The surface covered by this minibinder lay on a eukaryotic serine/threonine-protein phosphatase. It consisted of exposed β-strands, the loops adjoining them and the face of a neighbouring helix, and so offered both backbone groups for hydrogen bonding and a mixture of nonpolar and charged side chains.

Target sequence: MSDLDRQIEQLKKCEPLKESEVKALCLKAMEILVEESNVQRVDAPVTICGDIHGQFYDMKELFKVGGDCPKTNYLFLGDFVDRGFYSVETFLLLLALKVRYPDRITLIRGNHESRQITQVYGFYDECLRKYGSVNVWRYCTDIFDYLSF

Starting binder: LFAIRVKSSKKSIEITLKDLSANIIILRVDDYDIIINIKGLREKKLEFRVGDEIIEVELIKKQ

Here is the predicted structure of the unmutated complex.
């Protein structure tokens, strides 16, 4: 089992990755996102999902009814973080799945994927609480800059 | 959290996300725009005619 596959299984249990693993994951994701077009073209059939806001268990149920990630195309419309209690695990699972199945998942940047908004609506505080430093928040918000609108 | 499924009645088809606002998703299929009002999705399935194709939009999950 690859480290990425183990990390995906860990995130599916709503267990956050180590800070060093988050850094490595974000670097791999950046390599993929930097090469992607600004125009988001996806193949139907596709499941389109929005307004996740850290609702990890609702997202997990979505994968049950919408199909496993590698078997079905997904378009996530942003607003992954803030408000809900599991924004870290939610975003990291989506990012890990994007790295694992880059042709199956498209991630769009919403207004909540910003350094300013996340400092007010929960994600910054969640990262600080779960990791004890701002580093994970910084890694994640750096990735937001590479997401298409 | 909401989710919809978009599929073609015949074959898989490429779609482009044209625009996104709080309640509106605009998808481009070939030369046609499909406008989906998230709050107006009361029925489980909608159909849109795009040339000779039928595009189905199915509500999978409503918050």
């Amino acid at each position: 089992m690859s480290d990425l596959d183990r990390q995906i299984e860990q995130l599916k249990k709503c267990e956050p990755l180590k800070e060093s693993e988050v850094k490595a994951l974000c670097l791999k994701a950046m390599e993929i996102l930097v090469e992607e077009s600004n125009v988001q073209r996806v193949d139907a059939p596709v499941t389109i999902c929005g307004d996740i806001h850290g609702q990890f268990y609702d997202m997990k149920e979505l994968f049950k009814v919408g199909g496993d990630c590698p078997k079905t195309n997904y378009l996530f419309l942003g607003d992954f973080v803030d408000r809900g209690f599991y924004s870290v695990e939610t975003f990291l699972l989506l990012l890990a799945l994007k790295v694992r199945y880059p042709d199956r998942i498209t991630l769009i940047r919403g207004n909540h994927e910003s350094r300013q908004i996340t400092q007010v609506y929960g994600f910054y505080d969640e990262c600080l609480r779960k990791y004890g430093s701002v580093n994970v928040w910084r890694y994640c918000t750096d990735i937001f800059d590479y997401l298409s609108f | 959290l909401f989710a919809i499924r978009v599929k073609s009645s015949k074959k898989s088809i490429e779609i482009t996300l044209k625009d996104l606002s709080a309640n509106i998703i605009i998808l481009r299929v070939d030369d046609y725009d499909i406008i989906i009002n998230i709050k107006g999705l009361r029925e489980k399935k909608l159909e849109f005619r795009v040339g000779d194709e039928i595009i189905e939009v199915e509500l999978i999950k409503k918050q």

All structures and binding effects described here were computed, and none was measured.

In the starting model, the binder's first two strands paired with the target backbone between Q40 and D51, while its last strand lay against the helix bearing target D58, E61 and V65. Each mutant was built on the incumbent, the best design so far, and compared with it. Replacements always refer to the binder.

The first mutant was V6A. Binder V6, in the first strand, shared a backbone hydrogen bond with target V46. Predicted binding was far weaker. Alanine kept that bond, so the contacts did not explain the loss. Valine's nonpolar bulk or its preference for β-structure may have helped hold the strand in place.

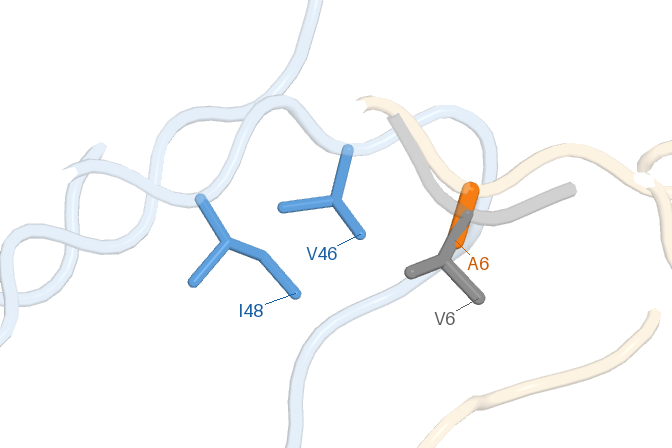
V6A is shown near target V46 and I48, with the old side chain gray, the new one orange and target residues blue. These views use one predicted model apiece and draw its polar contacts as dashes; a bond that most other predictions lack is treated as absent in the text.

V6A+E14N added a replacement in the second strand, where binder E14 rested against target R41 and near the like charge of D43. This mutant ranked far worse than the incumbent. N14 removed the charge clash and hydrogen-bonded to R41, but evidently could not compensate for alanine at position 6.

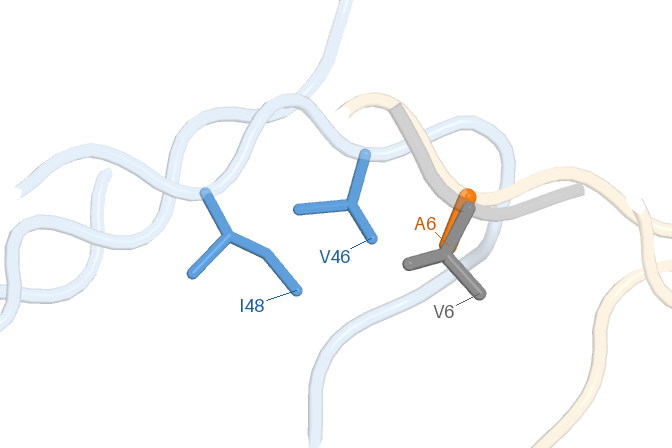
V6A is shown in the double mutant, with target V46 and I48.

In L27T+K61H, the third-strand leucine had touched target I48, and the last-strand lysine had lain against target D58 and formed a salt bridge with E61. The pair was predicted to diminish binding. Neither new residue kept a steady contact. Lost nonpolar burial or the lost salt bridge could have been responsible.

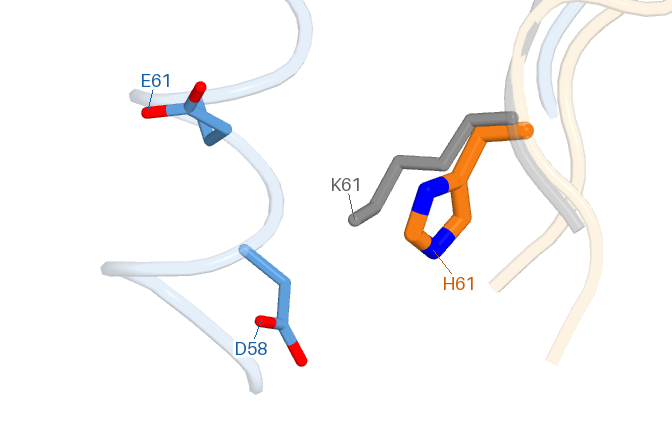
K61H is shown with target D58 and E61.

T16R+L27F altered a second-strand threonine that only grazed target V39, Q40 and R41, together with the leucine beside target I48. The modelled interaction got weaker. Despite their size, neither R16 nor F27 engaged the target steadily, and the second strand's backbone pairing shifted. The larger side chains may have disturbed the fit.

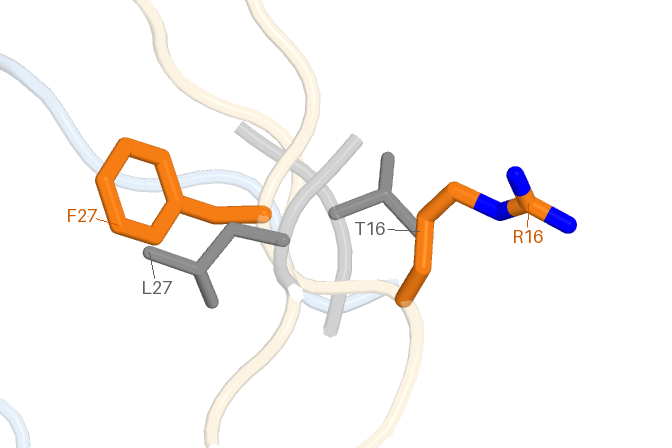
T16R+L27F is shown with the old binder laid onto the new pose and no target residue close enough to draw.

Both replacements in S12F+E14A fell in the second strand. S12 had brushed target A44 and P45, and E14 had leaned on target R41. The result was expected to be a much weaker binder. F12 merely skimmed target V42 and D43, and A14 did the same at Q40 and R41. Polar side chains had apparently been given up for little nonpolar burial.

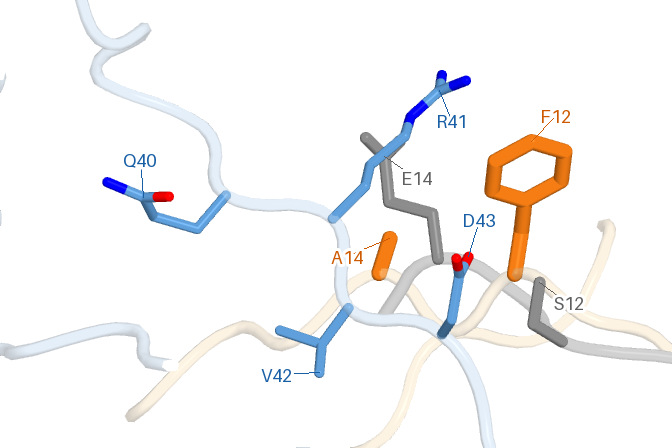
S12F+E14A is shown with target Q40, R41, V42 and D43, the old binder laid onto the new pose.

F2L replaced a first-strand phenylalanine that lay against target G50, D51 and L77 and made a backbone hydrogen bond with G50. It ranked worse. Leucine kept the bond but lost the side-chain contacts, and the neighbouring binder L1 lost its bond to target D51. Glycine leaves the backbone exposed, and a flat ring probably covered that surface better than a branched chain.

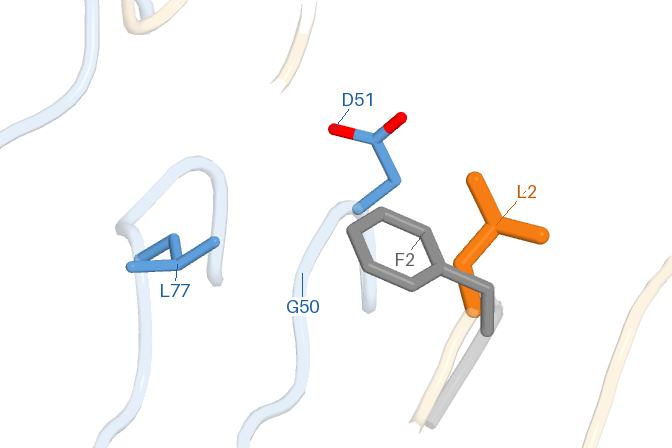
F2L is shown with target G50, D51 and L77.

I13L+N23D combined a second-strand isoleucine, whose backbone bonded to target A44, with a loop asparagine that had no lasting target contact. Predicted binding was stronger, and this mutant became the incumbent. L13 now paired its backbone with target V42 and rested its side chain on A44, while D23 stayed clear. Nearby, binder L1 and A3 picked up target L62. A better-seated second strand was a plausible cause, although neither replacement was tested alone.

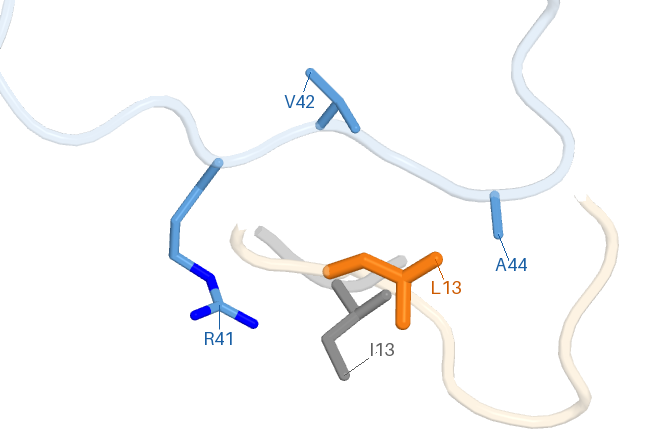
I13L is shown with target R41, V42 and A44, the old binder laid onto the new pose.

Next came K61F. In the new incumbent, binder K61 lay along target D58, E61 and L62 on the helix. The replacement was predicted to boost binding and was carried forward with I13L+N23D. F61 sat against target E61 and L62, and binder R5 gained a hydrogen bond to target T47. Despite the nearby acids, this spot seemed to suit a large nonpolar ring, which could cover the leucine and the glutamate's hydrocarbon stem.

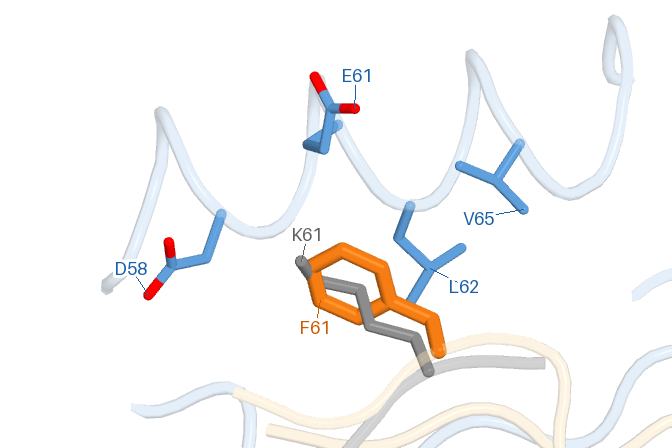
K61F is shown with target D58, E61, L62 and V65.

F2L was then tried in this background, where F2 covered target C49, G50 and D51. The modelled interaction got weaker. Only the backbone bond to G50 survived at this position, and binder L1 lost its hold on target D51 and Q55. The ring appeared to help position its neighbour as well.

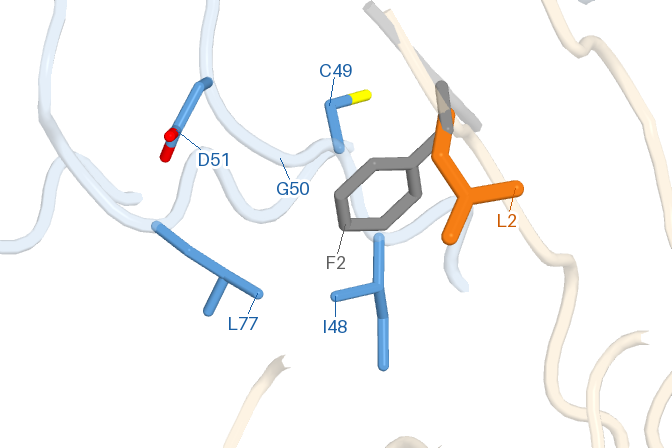
F2L is shown with target I48, C49, G50, D51 and L77.

F2S put a small polar residue in place of the same ring over target C49, G50 and D51. Predicted binding was far weaker. Serine also retained just the backbone bond, and binder L1 slipped from target D51 and I52. The greater loss than with leucine suggested that nonpolar bulk had some value even without a ring.

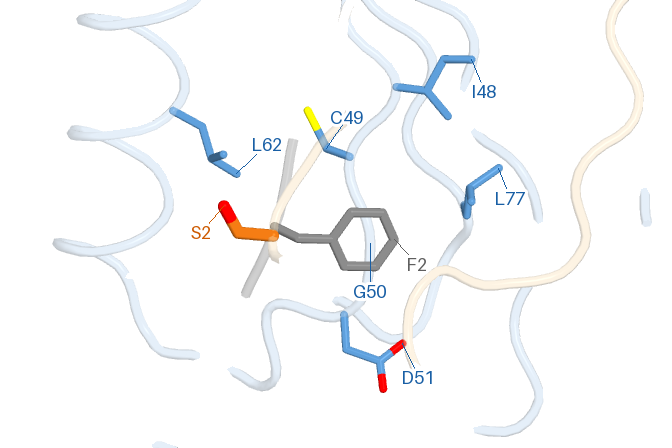
F2S is shown with target I48, C49, G50, D51, L62 and L77.

F2V+I15V changed that phenylalanine along with a second-strand isoleucine, which touched target V42 and L75 and bonded to the Q40 backbone. This was expected to be a weaker binder. Both valines kept their backbone bonds, but V2 lost the ring's contacts and V15 no longer reached V42. The outcome matched the other changes at position 2, leaving the cost of I15V unknown.

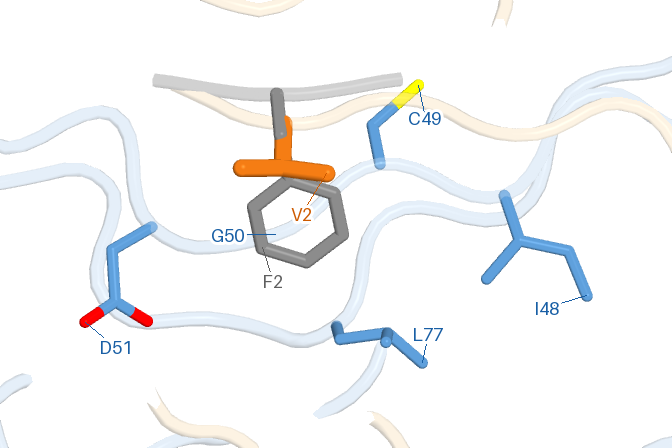
F2V is shown with target I48, C49, G50, D51 and L77.

In R5H+K11N, the first-strand arginine had hydrogen-bonded to target T47 and the G66 backbone, and the loop lysine had paired its backbone with target A44. The mutant ranked worse. H5 kept only the T47 bond, N11 made no steady contact, and binder L13 switched its pairing from target V42 back to A44. That rearrangement may have undone a favourable seating of the second strand.

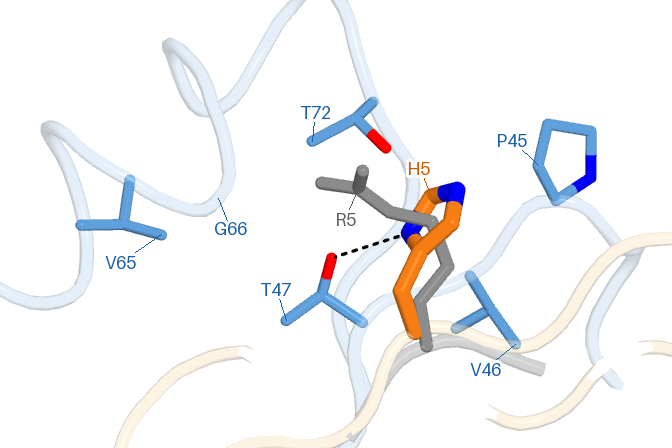
R5H is shown with target P45, V46, T47, V65, G66 and T72.

A3P+E14V affected both paired strands, where binder A3 touched target L62 and E14 touched target V39. It ranked far worse. The complex could not be modelled with confidence, so no new contacts could be assigned. Proline lacks an amide hydrogen and distorts β-strands, making it the likelier cause, though E14V could have contributed.

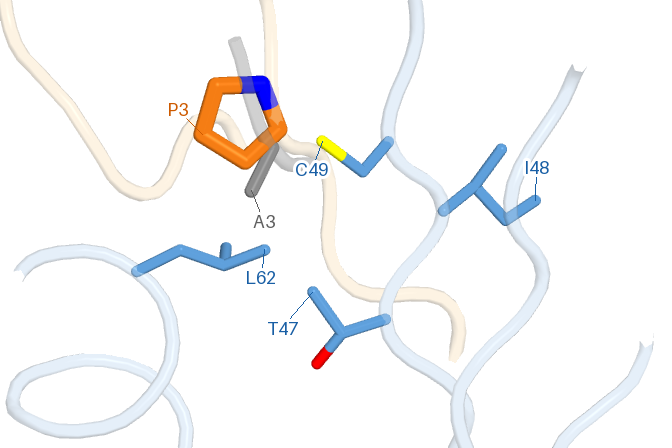
A3P is shown with target T47, I48, C49 and L62.

V6L+S12H replaced a valine that now contacted target I48 besides pairing with V46, and a serine that hydrogen-bonded to target R41. Predicted binding was essentially unchanged, and the incumbent stayed. L6 touched both V46 and I48, while H12 bonded to target D43 instead. Set beside V6A, this suggested that position 6 needed nonpolar bulk more than valine's particular shape.

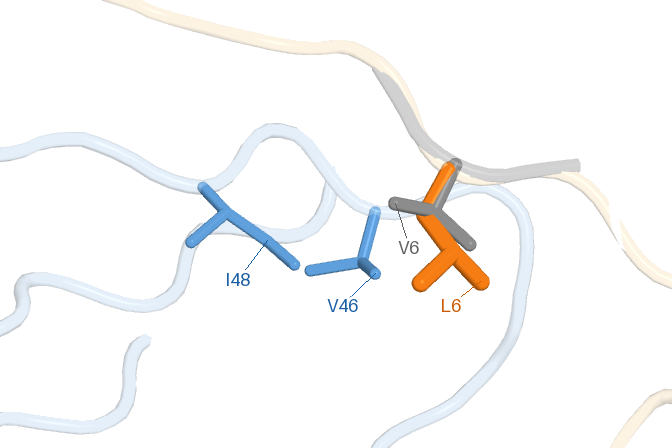
V6L is shown with target V46 and I48.

R5L tested the arginine that bonded to target T47 and G66 on its own. The mutant ranked about the same and was not adopted. Leucine lost those bonds and only brushed target P45, V46 and T47, while binder V6 gained contact with V46. The arginine's bonds thus seemed dispensable, pointing tentatively to K11N, or to histidine itself, in the earlier R5H+K11N result.

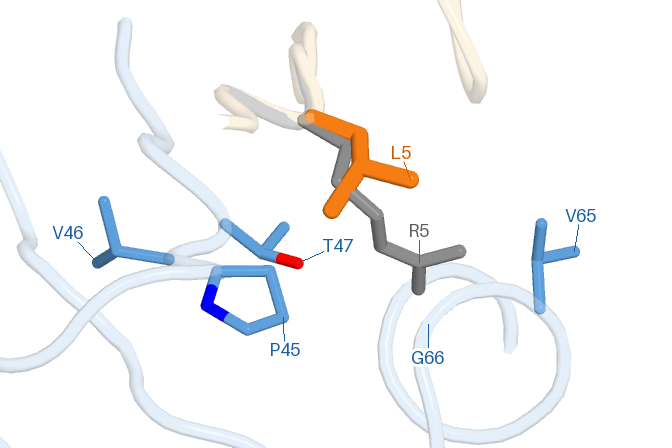
R5L is shown with target P45, V46, T47, V65 and G66.

S12A+I60N changed the serine bonded to target R41 and a last-strand isoleucine resting on target V65. The modelled interaction got much weaker. A12 lost the bond and just skimmed target D43, and N60 scarcely met V65. Because the R41 bond had been given up without penalty in V6L+S12H, placing a polar amide against valine was the more suspect change, though it was not isolated.

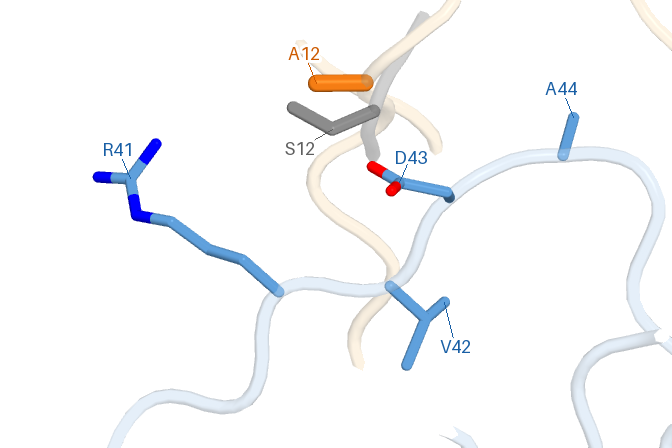
S12A is shown with target R41, V42, D43 and A44.

L20G+Q63N altered a second-strand leucine in slight contact with target L77 and the terminal glutamine beside target D58. It was predicted to diminish binding sharply. G20 had no steady contact, whereas N63 gained hydrogen bonds to target Q55 and D58. These contacts hardly accounted for so large a loss; flexible glycine may have destabilized the binder's own sheet.

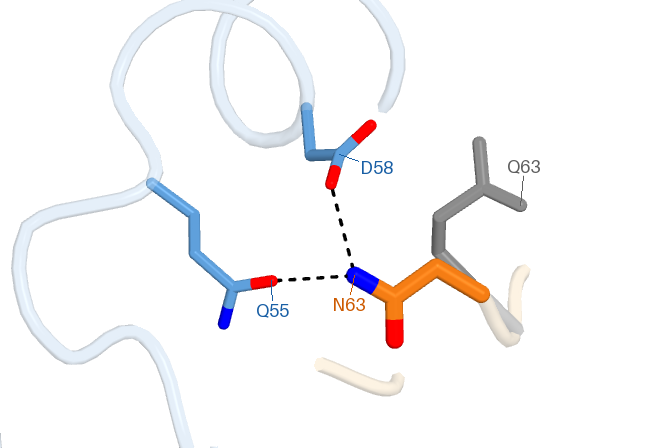
Q63N is shown with target Q55 and D58.

The best design overall carried I13L+N23D+K61F. It ranked far better than the starting binder, and its interface was modelled with confidence.

Final binder: LFAIRVKSSKKSLEITLKDLSADIIILRVDDYDIIINIKGLREKKLEFRVGDEIIEVELIFKQ

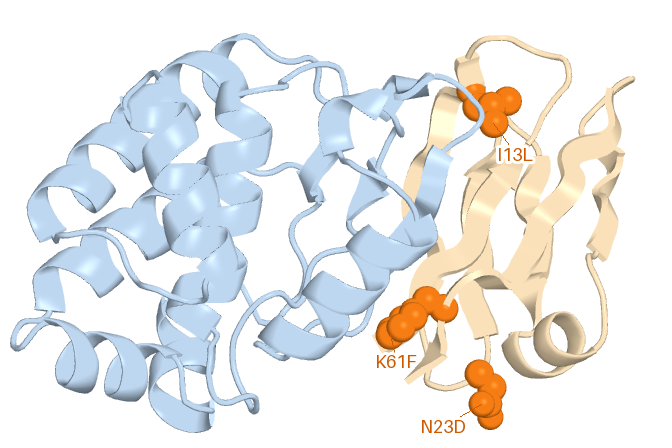
The final complex is shown with the target pale blue, the binder pale orange and the side chains that differ from the start as orange spheres.

On this target, the predictions favoured extending the β-sheet. Binder positions 2, 4 and 6 paired with target G50, I48 and V46, and positions 11, 13 and 15 with target A44, V42 and Q40. They favoured an aromatic ring at position 2 over target C49, G50 and D51, next to a leucine at position 1 reaching the helix, and valine or leucine at position 6 beside target I48. Against the helix, phenylalanine was preferred to lysine at position 61. Evidence from paired replacements also supported leucine at 13, alongside aspartate at 23, and isoleucine at 60 against target V65. Position 5 accepted either arginine or leucine.

The changes to avoid were smaller side chains at positions 2 and 6 and, less certainly, proline or glycine within the strands and polar residues at nonpolar contacts. Extra side-chain hydrogen bonds did not rescue predicted binding in mutants that also gave up nonpolar bulk.